Designing a nanobody against a Rhodococcus general stress protein

The target is a general stress protein FMN-binding split barrel domain-containing protein from Rhodococcus: MAAENVEKLHALLRTLDTVMVTTVDDQNRLISRPMALRMGDFGGTLFFLAPTNSRIISHIAARSAVNISFTSANSSVSLTGTADFTTNYNSVAEHWHSMLAPWLPRGTTGAALIEVTIDEARFWSVPHGSTGATGA

The starting nanobody, numbered sequentially along its chain, is: QVQLQESGGGLVQAGGSLRLSCAASGSISSDFNWTWYRQAPGKQREWVATMVPDGTPIYASSVEGRFTLSRDNAKNTVYLQMNSLKPEDTAVYYCNLRRGRTEYWGQGTQVTVSS

This is the structural model for those sequences.
């Protein structure tokens, strides 16, 4: 991924609490859900926590290809990624935050860490002032 | 450096049982996912079940309730107990170990379920 795209992607991602994550289910359908984004230093990998027994983990176990998408006021982004997961205690605990408790009722004990390596990023932008300024 | 050997496949009548084994050579860390896949002729490879590092098994919906994963850490071996077998379970079964981008595959063991 080009360096300018990494910097642009990082700037957009740090403004978000959630993104849409799309996986393939056992009927070969594309299934999306919002997931809380765990940002740290961005190096081309995104992290999410989910219950180990959740459908997203089963989907990733069956097919590692995923898409992550989001929109902002000025940009729409599609990320092509490859997902893996672990229940390694240190890895899960490093990405835990108490605000995740409503989605993870057993805390880190029942959680898996999803790691998504970004393979491709595509961006679409809407020019500033396009909704209220003509020719300005 | 890690080699996987599947065993336990064979011919069985519908409704029967088989136990597959996947033995790993050498020392492996406890943080690999152990996965069984299967592939029938002319079809794409299908996920069957995964044992995550904490020992929790997860199953494809097509096998849940019929197949059971277990692990023997002393033997570096994962087992797939397959009960109530159906002709649709006929496939080559492959063992896989994965952690991040590190991945190992076995050569496969044939399971054939006759009606």
């Amino acid at each position: 991924m080009a360096a300018e795209n990494v910097e642009k992607l990082h700037a957009l991602l740090r403004t978000l609490d959630t993104v849409m994550v799309t996986t393939v289910d056992d009927q070969n359908r594309l299934i999306s859900r919002p997931m809380a984004l765990r940002m740290g230093d961005f190096g081309g990998t995104l992290f999410f926590l989910a219950p180990t027994n959740s459908r997203i983990i089963s989907h990733i176990a069956a097919r590692s290809a995923v898409n992550i998408s989001f929109t902002s006021a000025n940009s729409s982004v599609s990320l092509t990624g490859t997902a893996d997961f672990t229940t390694n205690y240190n890895s899960v605990a490093e990405h835990w935050h108490s605000m995740l408790a409503p989605w993870l009722p057993r805390g880190t004990t029942g959680a898996a860490l999803i790691e998504v390596t970004i393979d491709e990023a595509r961006f679409w932008s809407v020019p500033h002032g396009s909704t209220g300024a003509t020719g300005a | 450096q890690v080699q996987l050997q599947e065993s336990g496949g064979g011919l069985v009548q519908a409704g029967g049982s088989l136990r597959l084994s996947c033995a790993a050579s050498g020392s492996i860390s406890s943080d690999f996912n152990w996965t069984w896949y299967r592939q029938a002729p002319g079809k794409q490879r299908e996920w069957v079940a995964t044992m995550v590092p904490d020992g929790t098994p997860i199953y494809a919906s097509s096998v849940e309730g019929r197949f059971t994963l277990s692990r023997d850490n002393a033997k570096n071996t994962v087992y797939l107990q397959m009960n109530s077998l159906k002709p649709e379970d006929t496939a080559v079964y492959y063992c896989n170990l994965r952690r991040g981008r590190t991945e190992y595959w076995g050569q496969g063991t044939q399971v054939t379920v006759s009606s």

All structures here are computed, and every verdict on binding is a prediction from a modelled interface score, not a measurement.

The first mutant changes the binder's CDR3: Arg98 to Thr, Arg99 to Leu, Gly100 to Arg and Arg101 to Ser. It is far inferior by the score to the starting design, which remains the baseline. Arg98 had formed a salt bridge with target Asp84, and Arg101 had rested against target Thr117. The mutant has no reliable pose, so we can only suspect that losing the charge pair matters.

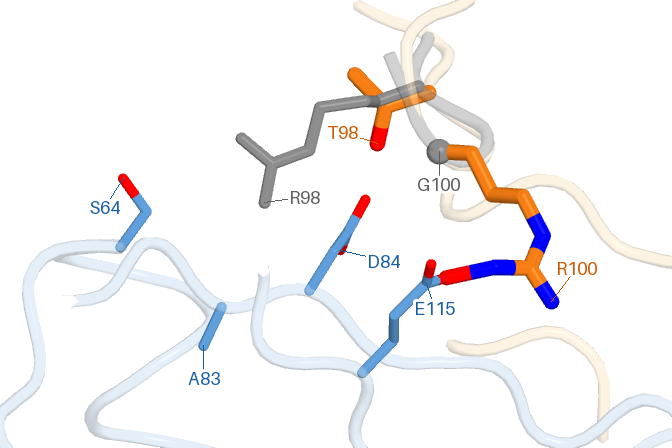
Gly100 to Arg and Arg98 to Thr near target Asp84 and Glu115, with old side chains gray, new ones orange and target residues blue. Here and below, any dashes link polar atoms that lie close in one sampled model; the discussion ignores those that don't recur across predictions.

Now take Trp34 to Ser in CDR1, Val52 to Thr and Thr56 to Val in CDR2, and Gly100 to Leu. The modelled interface improves, and all these changes enter the baseline. The binder's Thr52 still packs against target Phe85, like the valine, but its hydroxyl allows a hydrogen bond to target Thr87. Val56 packs against that same threonine. Leu100 keeps glycine's backbone hydrogen bond to target Asp84 and adds side-chain packing against Asp84 and Glu115. Position 34 has no lasting contact either way. A closer fit may explain the gain, but no change is tested alone.

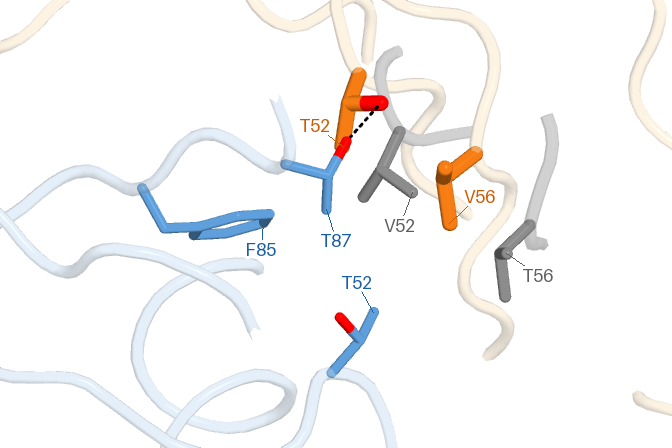
Val52 to Thr and Thr56 to Val beside target Thr52, Phe85 and Thr87.

Asn33 to Met in CDR1, Asp54 to Thr in CDR2 and Arg99 to His come out far behind in the prediction. In the baseline, Asn33 hydrogen-bonds to target Asp84 and the Phe85 backbone, Asp54 to target Thr87 and the Asn88 backbone, and Arg99 pairs with target Glu115. No dependable pose emerges, perhaps because methionine lacks the amide and histidine is mostly uncharged.

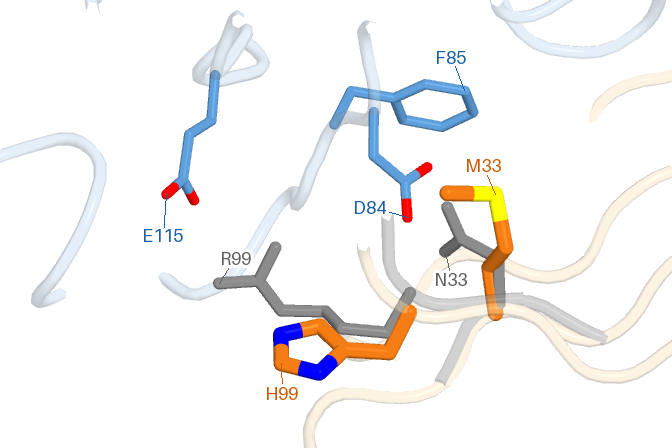
Asn33 to Met and Arg99 to His, laid onto the baseline pose near target Asp84, Phe85 and Glu115.

With Asp54 to Phe, Val56 to Ile and Leu100 to Val, the predicted effect is strongly negative. The binder's placement becomes uncertain. A phenyl ring cannot reproduce the aspartate's hydrogen bonds to the target's Thr87–Asn88 loop, and valine has less reach than leucine toward target Glu115.

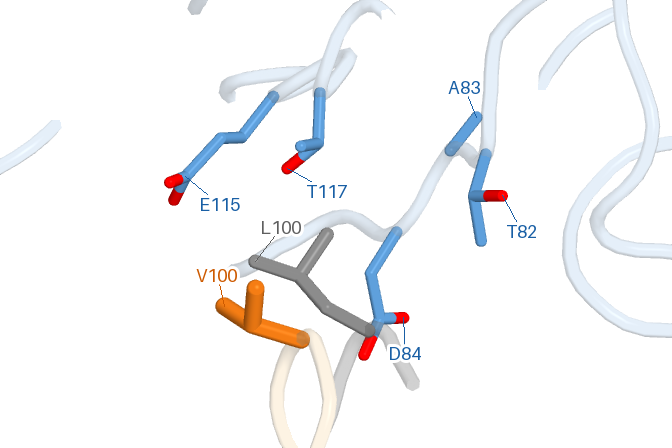
Leu100 to Val near target Asp84, Glu115 and Thr117.

Combining Asn33 to Ser, Ile58 to Ser, Leu100 to Glu and Arg101 to Lys makes the nanobody much less likely to bind, by the model. Ile58, in CDR2, had packed against target Thr52 and Phe85, and serine offers little nonpolar surface. Glu100 would also bring negative charge toward target Asp84 and Glu115. Without a trustworthy pose, both explanations are inferences.

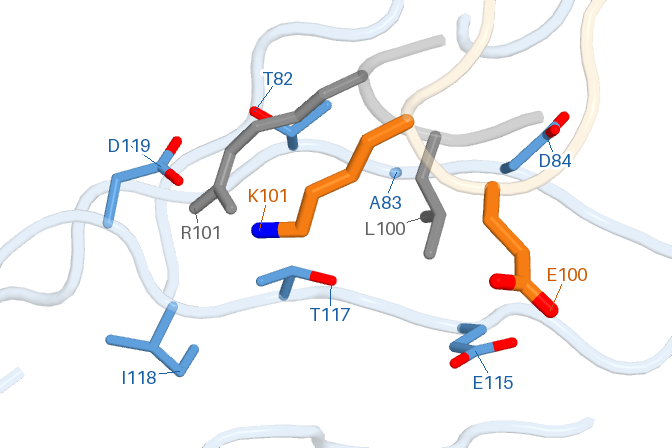
Leu100 to Glu and Arg101 to Lys, laid onto the baseline pose near target Asp84, Glu115 and Asp119.

The next mutant carries Asn33 to Leu, Thr50 to Ser, Asp54 to Glu and Arg101 to Tyr. The modelled interface deteriorates sharply. Thr50, in CDR2, only grazed the target, but leucine cannot make Asn33's side-chain hydrogen bonds, and tyrosine cannot replace Arg101's salt bridge to target Asp119. The model finds no convincing arrangement.

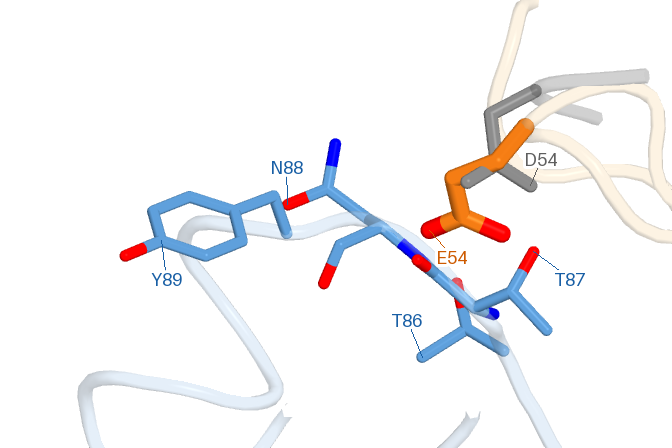
Asp54 to Glu, laid onto the baseline pose near target Thr87, Asn88 and Tyr89.

Consider the binder's Thr52 to Ser, Arg98 to Ala and Arg101 to Thr. This mutant is far inferior by the score, and its pose is unresolved. In this baseline Arg98 hydrogen-bonds to the backbone of target Ile60 and Ala61, at the end of a helix, which alanine's side chain cannot do. Serine keeps a hydroxyl but gives up a methyl group that may help packing.

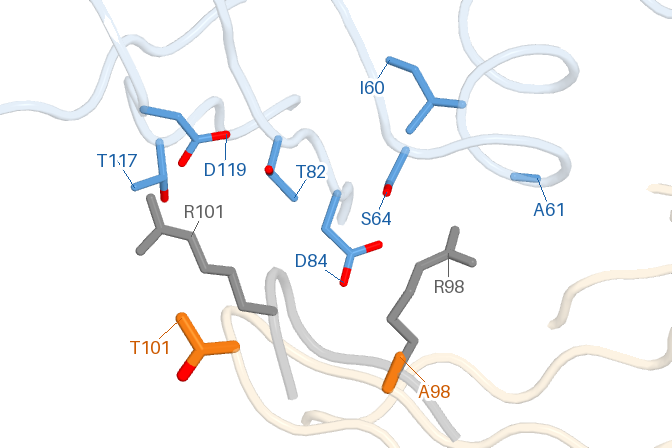
Arg101 to Thr and Arg98 to Ala, laid onto the baseline pose near target Ile60, Ala61 and Asp119.

For Ile28 to Val in CDR1, Leu100 to Arg and Arg101 to Ala, the predicted effect is negative. Arg100 keeps the backbone hydrogen bond to target Asp84 and trades leucine's packing for a salt bridge with target Glu115. Ala101 loses the bridge to target Asp119, and the binder's Thr52 no longer packs against target Phe85. Position 28 makes no steady contact. A new charge pair evidently does not guarantee a net gain.

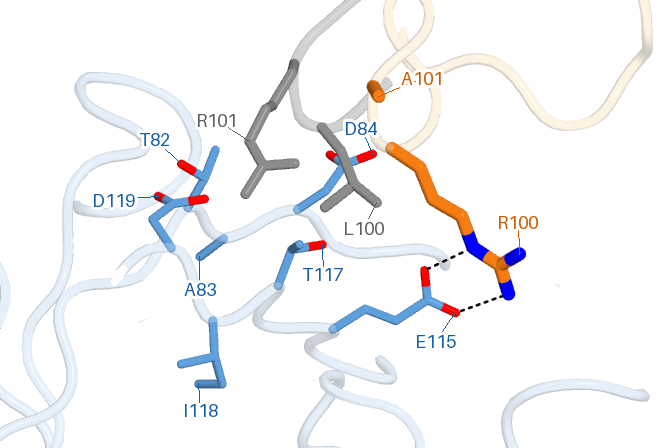
Leu100 to Arg and Arg101 to Ala near target Asp84, Glu115 and Asp119.

Thr50 to Asp, Asp54 to Tyr, Ile58 to Val and Leu100 to Ile leave the design much less likely to bind, by the model. No pose is well supported. Asp50 would put a charge near the target's nonpolar Ala61 and Phe85, while tyrosine may be too bulky to take over the aspartate's hydrogen bonds.

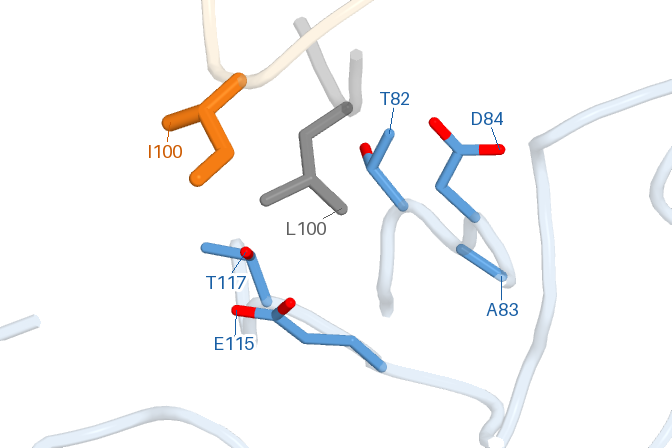
Leu100 to Ile, laid onto the baseline pose near target Asp84 and Glu115.

A mutant with Thr52 to Ile, Ile58 to Val, Arg99 to Gln and Leu100 to Thr falls far behind in the prediction. Isoleucine removes the hydroxyl that bonded to target Thr87, and glutamine removes the charge that paired with target Glu115. Either loss could contribute, but the pose is too uncertain to tell.

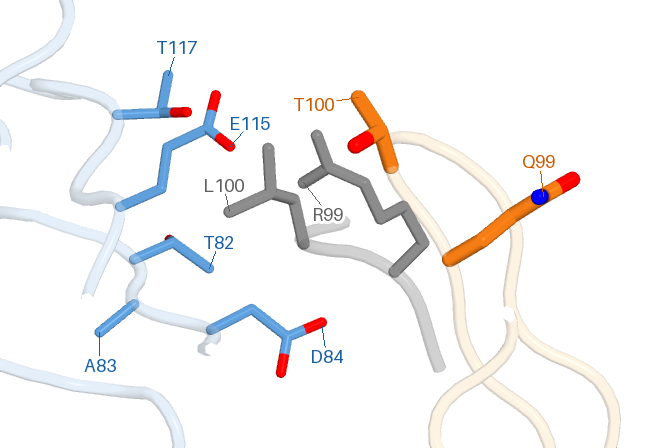
Leu100 to Thr and Arg99 to Gln, laid onto the baseline pose near target Asp84 and Glu115.

Next come Ile28 to Val and Phe32 to Leu in CDR1, with Pro57 to Lys in CDR2. This mutant is superior by the score and becomes the baseline. None of these positions touches the target steadily, before or after. Elsewhere, Val56 takes over from Ile58 in packing against target Thr52, and Arg101 loses its bridge to target Asp119, which therefore seems dispensable. The contacts do not explain the gain, though altered loop shape might.

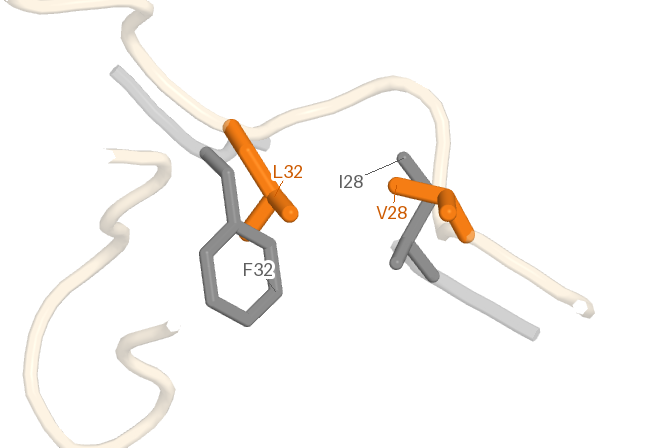
Ile28 to Val and Phe32 to Leu, with no target residue close enough to be drawn.

With Asp54 to Glu, Val56 to Leu and Ile58 to Phe, the modelled interface deteriorates greatly. Glu54 still hydrogen-bonds to target Thr87 but misses the Asn88 backbone. Leu56 packs against target Thr52 but no longer Thr87, and Phe58 reaches target Ile57 as well as Phe85. Framework Trp47 gains a hydrogen bond to the target's Ala61 backbone but loses its packing on Ser58. Every replacement is larger, so together they may push CDR2 out of its close fit.

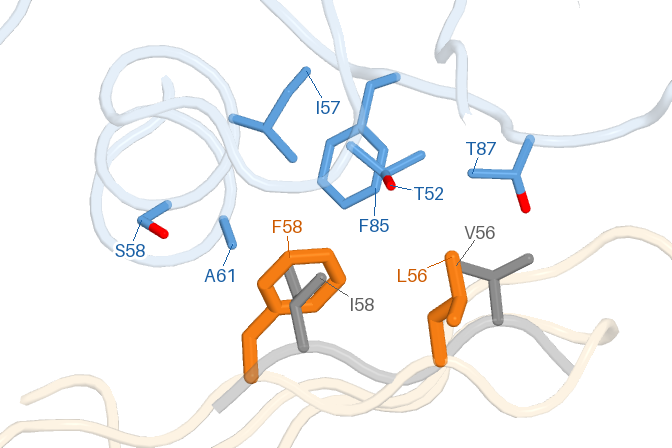
Ile58 to Phe and Val56 to Leu near target Thr52, Ile57, Phe85 and Thr87.

Thr50 to Ala, Asp54 to His and Arg99 to Ser have a strongly negative predicted effect, and the binder finds no settled position. Arg99 had lain against target Thr86 while pairing with Glu115, and serine has neither the length nor the charge for that. Histidine may also fit the target's Thr87–Asn88 loop poorly.

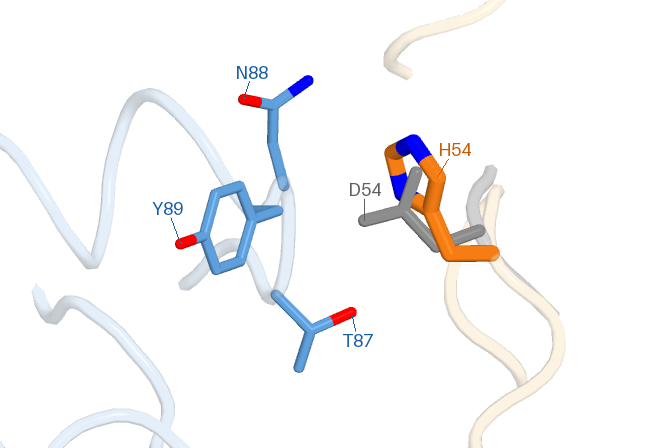
Asp54 to His near target Thr87, Asn88 and Tyr89.

Asn33 to Ser, Thr50 to Phe and Arg98 to His give a mutant far inferior by the score. In the current baseline, Arg98 bonds to the backbone of target Ala83 and forms a salt bridge with Asp84. Shorter side chains at 33 and 98 may fail to reach this strand, and Phe50 may crowd it, although no reliable pose confirms either idea.

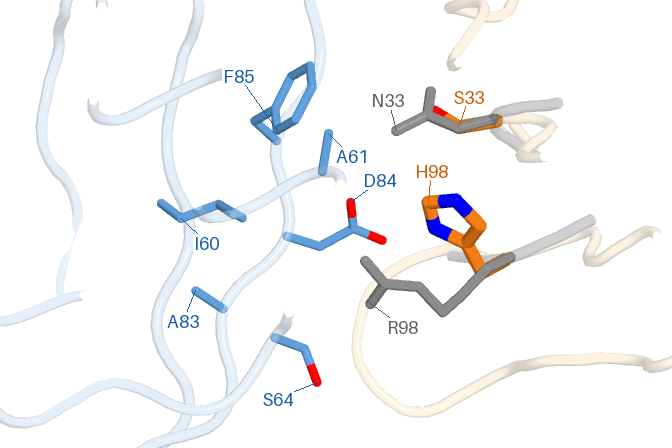
Arg98 to His and Asn33 to Ser near target Ala83, Asp84 and Phe85.

After Asn33 to Asp, Thr52 to Ile, Asp54 to Thr and Arg98 to Asn, binding is much less likely, by the model. Asp33 would place a negative charge beside target Asp84 just as Arg98's positive charge disappears. CDR2 also loses groups that hydrogen-bonded to target Thr87. The resulting pose is indeterminate.

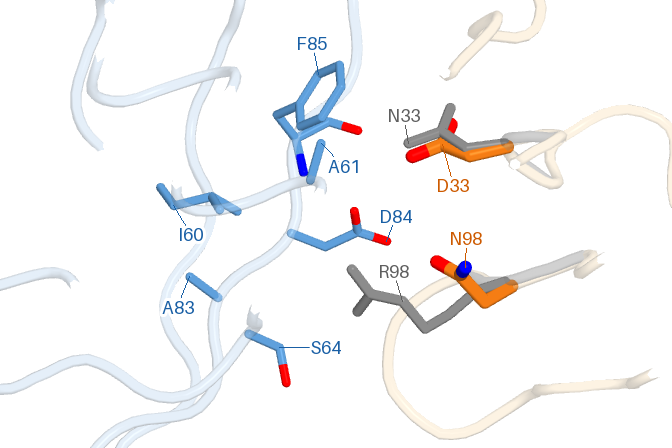
Arg98 to Asn and Asn33 to Asp, laid onto the baseline pose near target Ala83, Asp84 and Phe85.

The combination of Thr52 to Met, Arg98 to Lys and Leu100 to Ser comes out behind in the prediction. Met52 packs against target Phe85 and Thr87 but loses threonine's hydrogen bond. Lys98 only brushes target Ser64 and Asp84, which suggests that positive charge alone cannot replace arginine's long, branched hydrogen-bonding group. Ser100 retains the backbone bond to target Asp84 but loses the packing against Glu115.

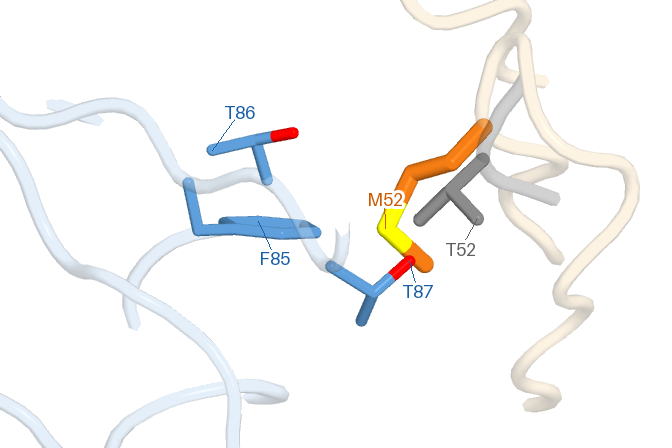
The binder's Thr52 to Met near target Phe85, Thr86 and Thr87.

When the changes are Thr52 to His, Asp54 to Thr, Val56 to Glu and Leu100 to Tyr, the modelled interface deteriorates severely. The CDR2 changes replace the residues gathered around target Thr87, including a nonpolar valine with a charged glutamate. Tyr100 may be awkward against the target's strands, but the model offers no firm pose to inspect.

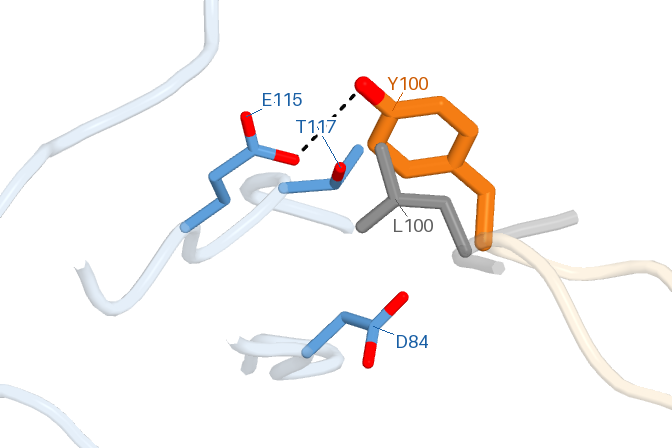
Leu100 to Tyr near target Asp84, Glu115 and Thr117.

Thr52 to Ser, Ile58 to Val and Leu100 to Glu land far behind in the prediction. The smaller CDR2 residues offer less surface to target Thr87 and Phe85, and glutamate again faces the target's acidic Asp84 and Glu115. Looser packing and repulsion are plausible causes, with the pose once more in doubt.

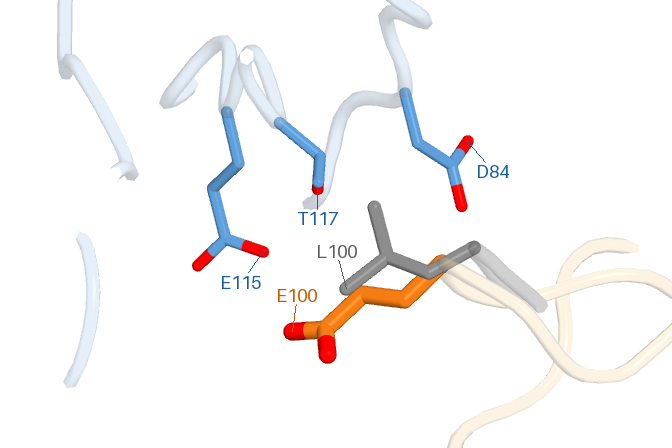
Leu100 to Glu near target Asp84, Glu115 and Thr117.

The best design carries Ile28 to Val, Phe32 to Leu, Trp34 to Ser, Val52 to Thr, Thr56 to Val, Pro57 to Lys and Gly100 to Leu. It is far superior to the start by the score, with a confidently predicted interface, and its sequence is: QVQLQESGGGLVQAGGSLRLSCAASGSVSSDLNSTWYRQAPGKQREWVATMTPDGVKIYASSVEGRFTLSRDNAKNTVYLQMNSLKPEDTAVYYCNLRRLRTEYWGQGTQVTVSS

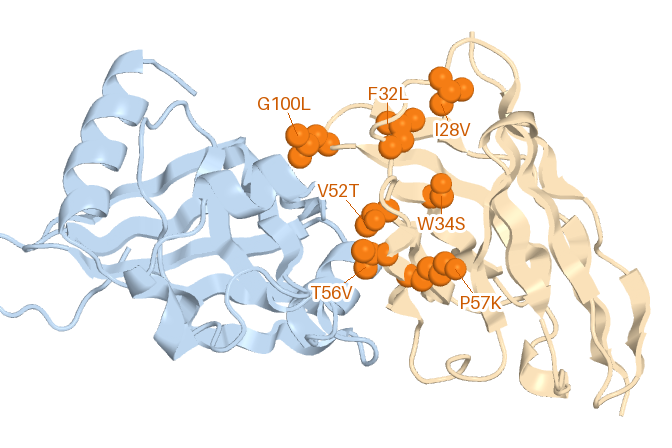
The whole final complex, with the target pale blue, the binder pale orange and side chains that differ from the start as orange spheres.

The predictions favor a binder that follows the target from Ala83 to Asn88. At the acidic end, they favor a neutral amide at binder position 33 and arginines at 98 and 99, pairing with target Asp84 and Glu115. Leucine at 100 adds packing to a backbone hydrogen bond. Around target Thr87, they favor compact hydrogen-bonding residues, the binder's Thr52 and Asp54, with nonpolar Val56 alongside and Ile58 against target Phe85. Framework Tyr37 hydrogen-bonds to the target's Ala61 backbone, and Trp47 packs against the same helix.

The predictions disfavor acidic residues at binder positions 33 and 100, loss of the arginines at 98 and 99, and bulkier CDR2 contact residues. Every mutant that replaces Asn33 or Asp54 falls far behind in the model, but changes always come in groups, so these preferences remain inferences about individual positions.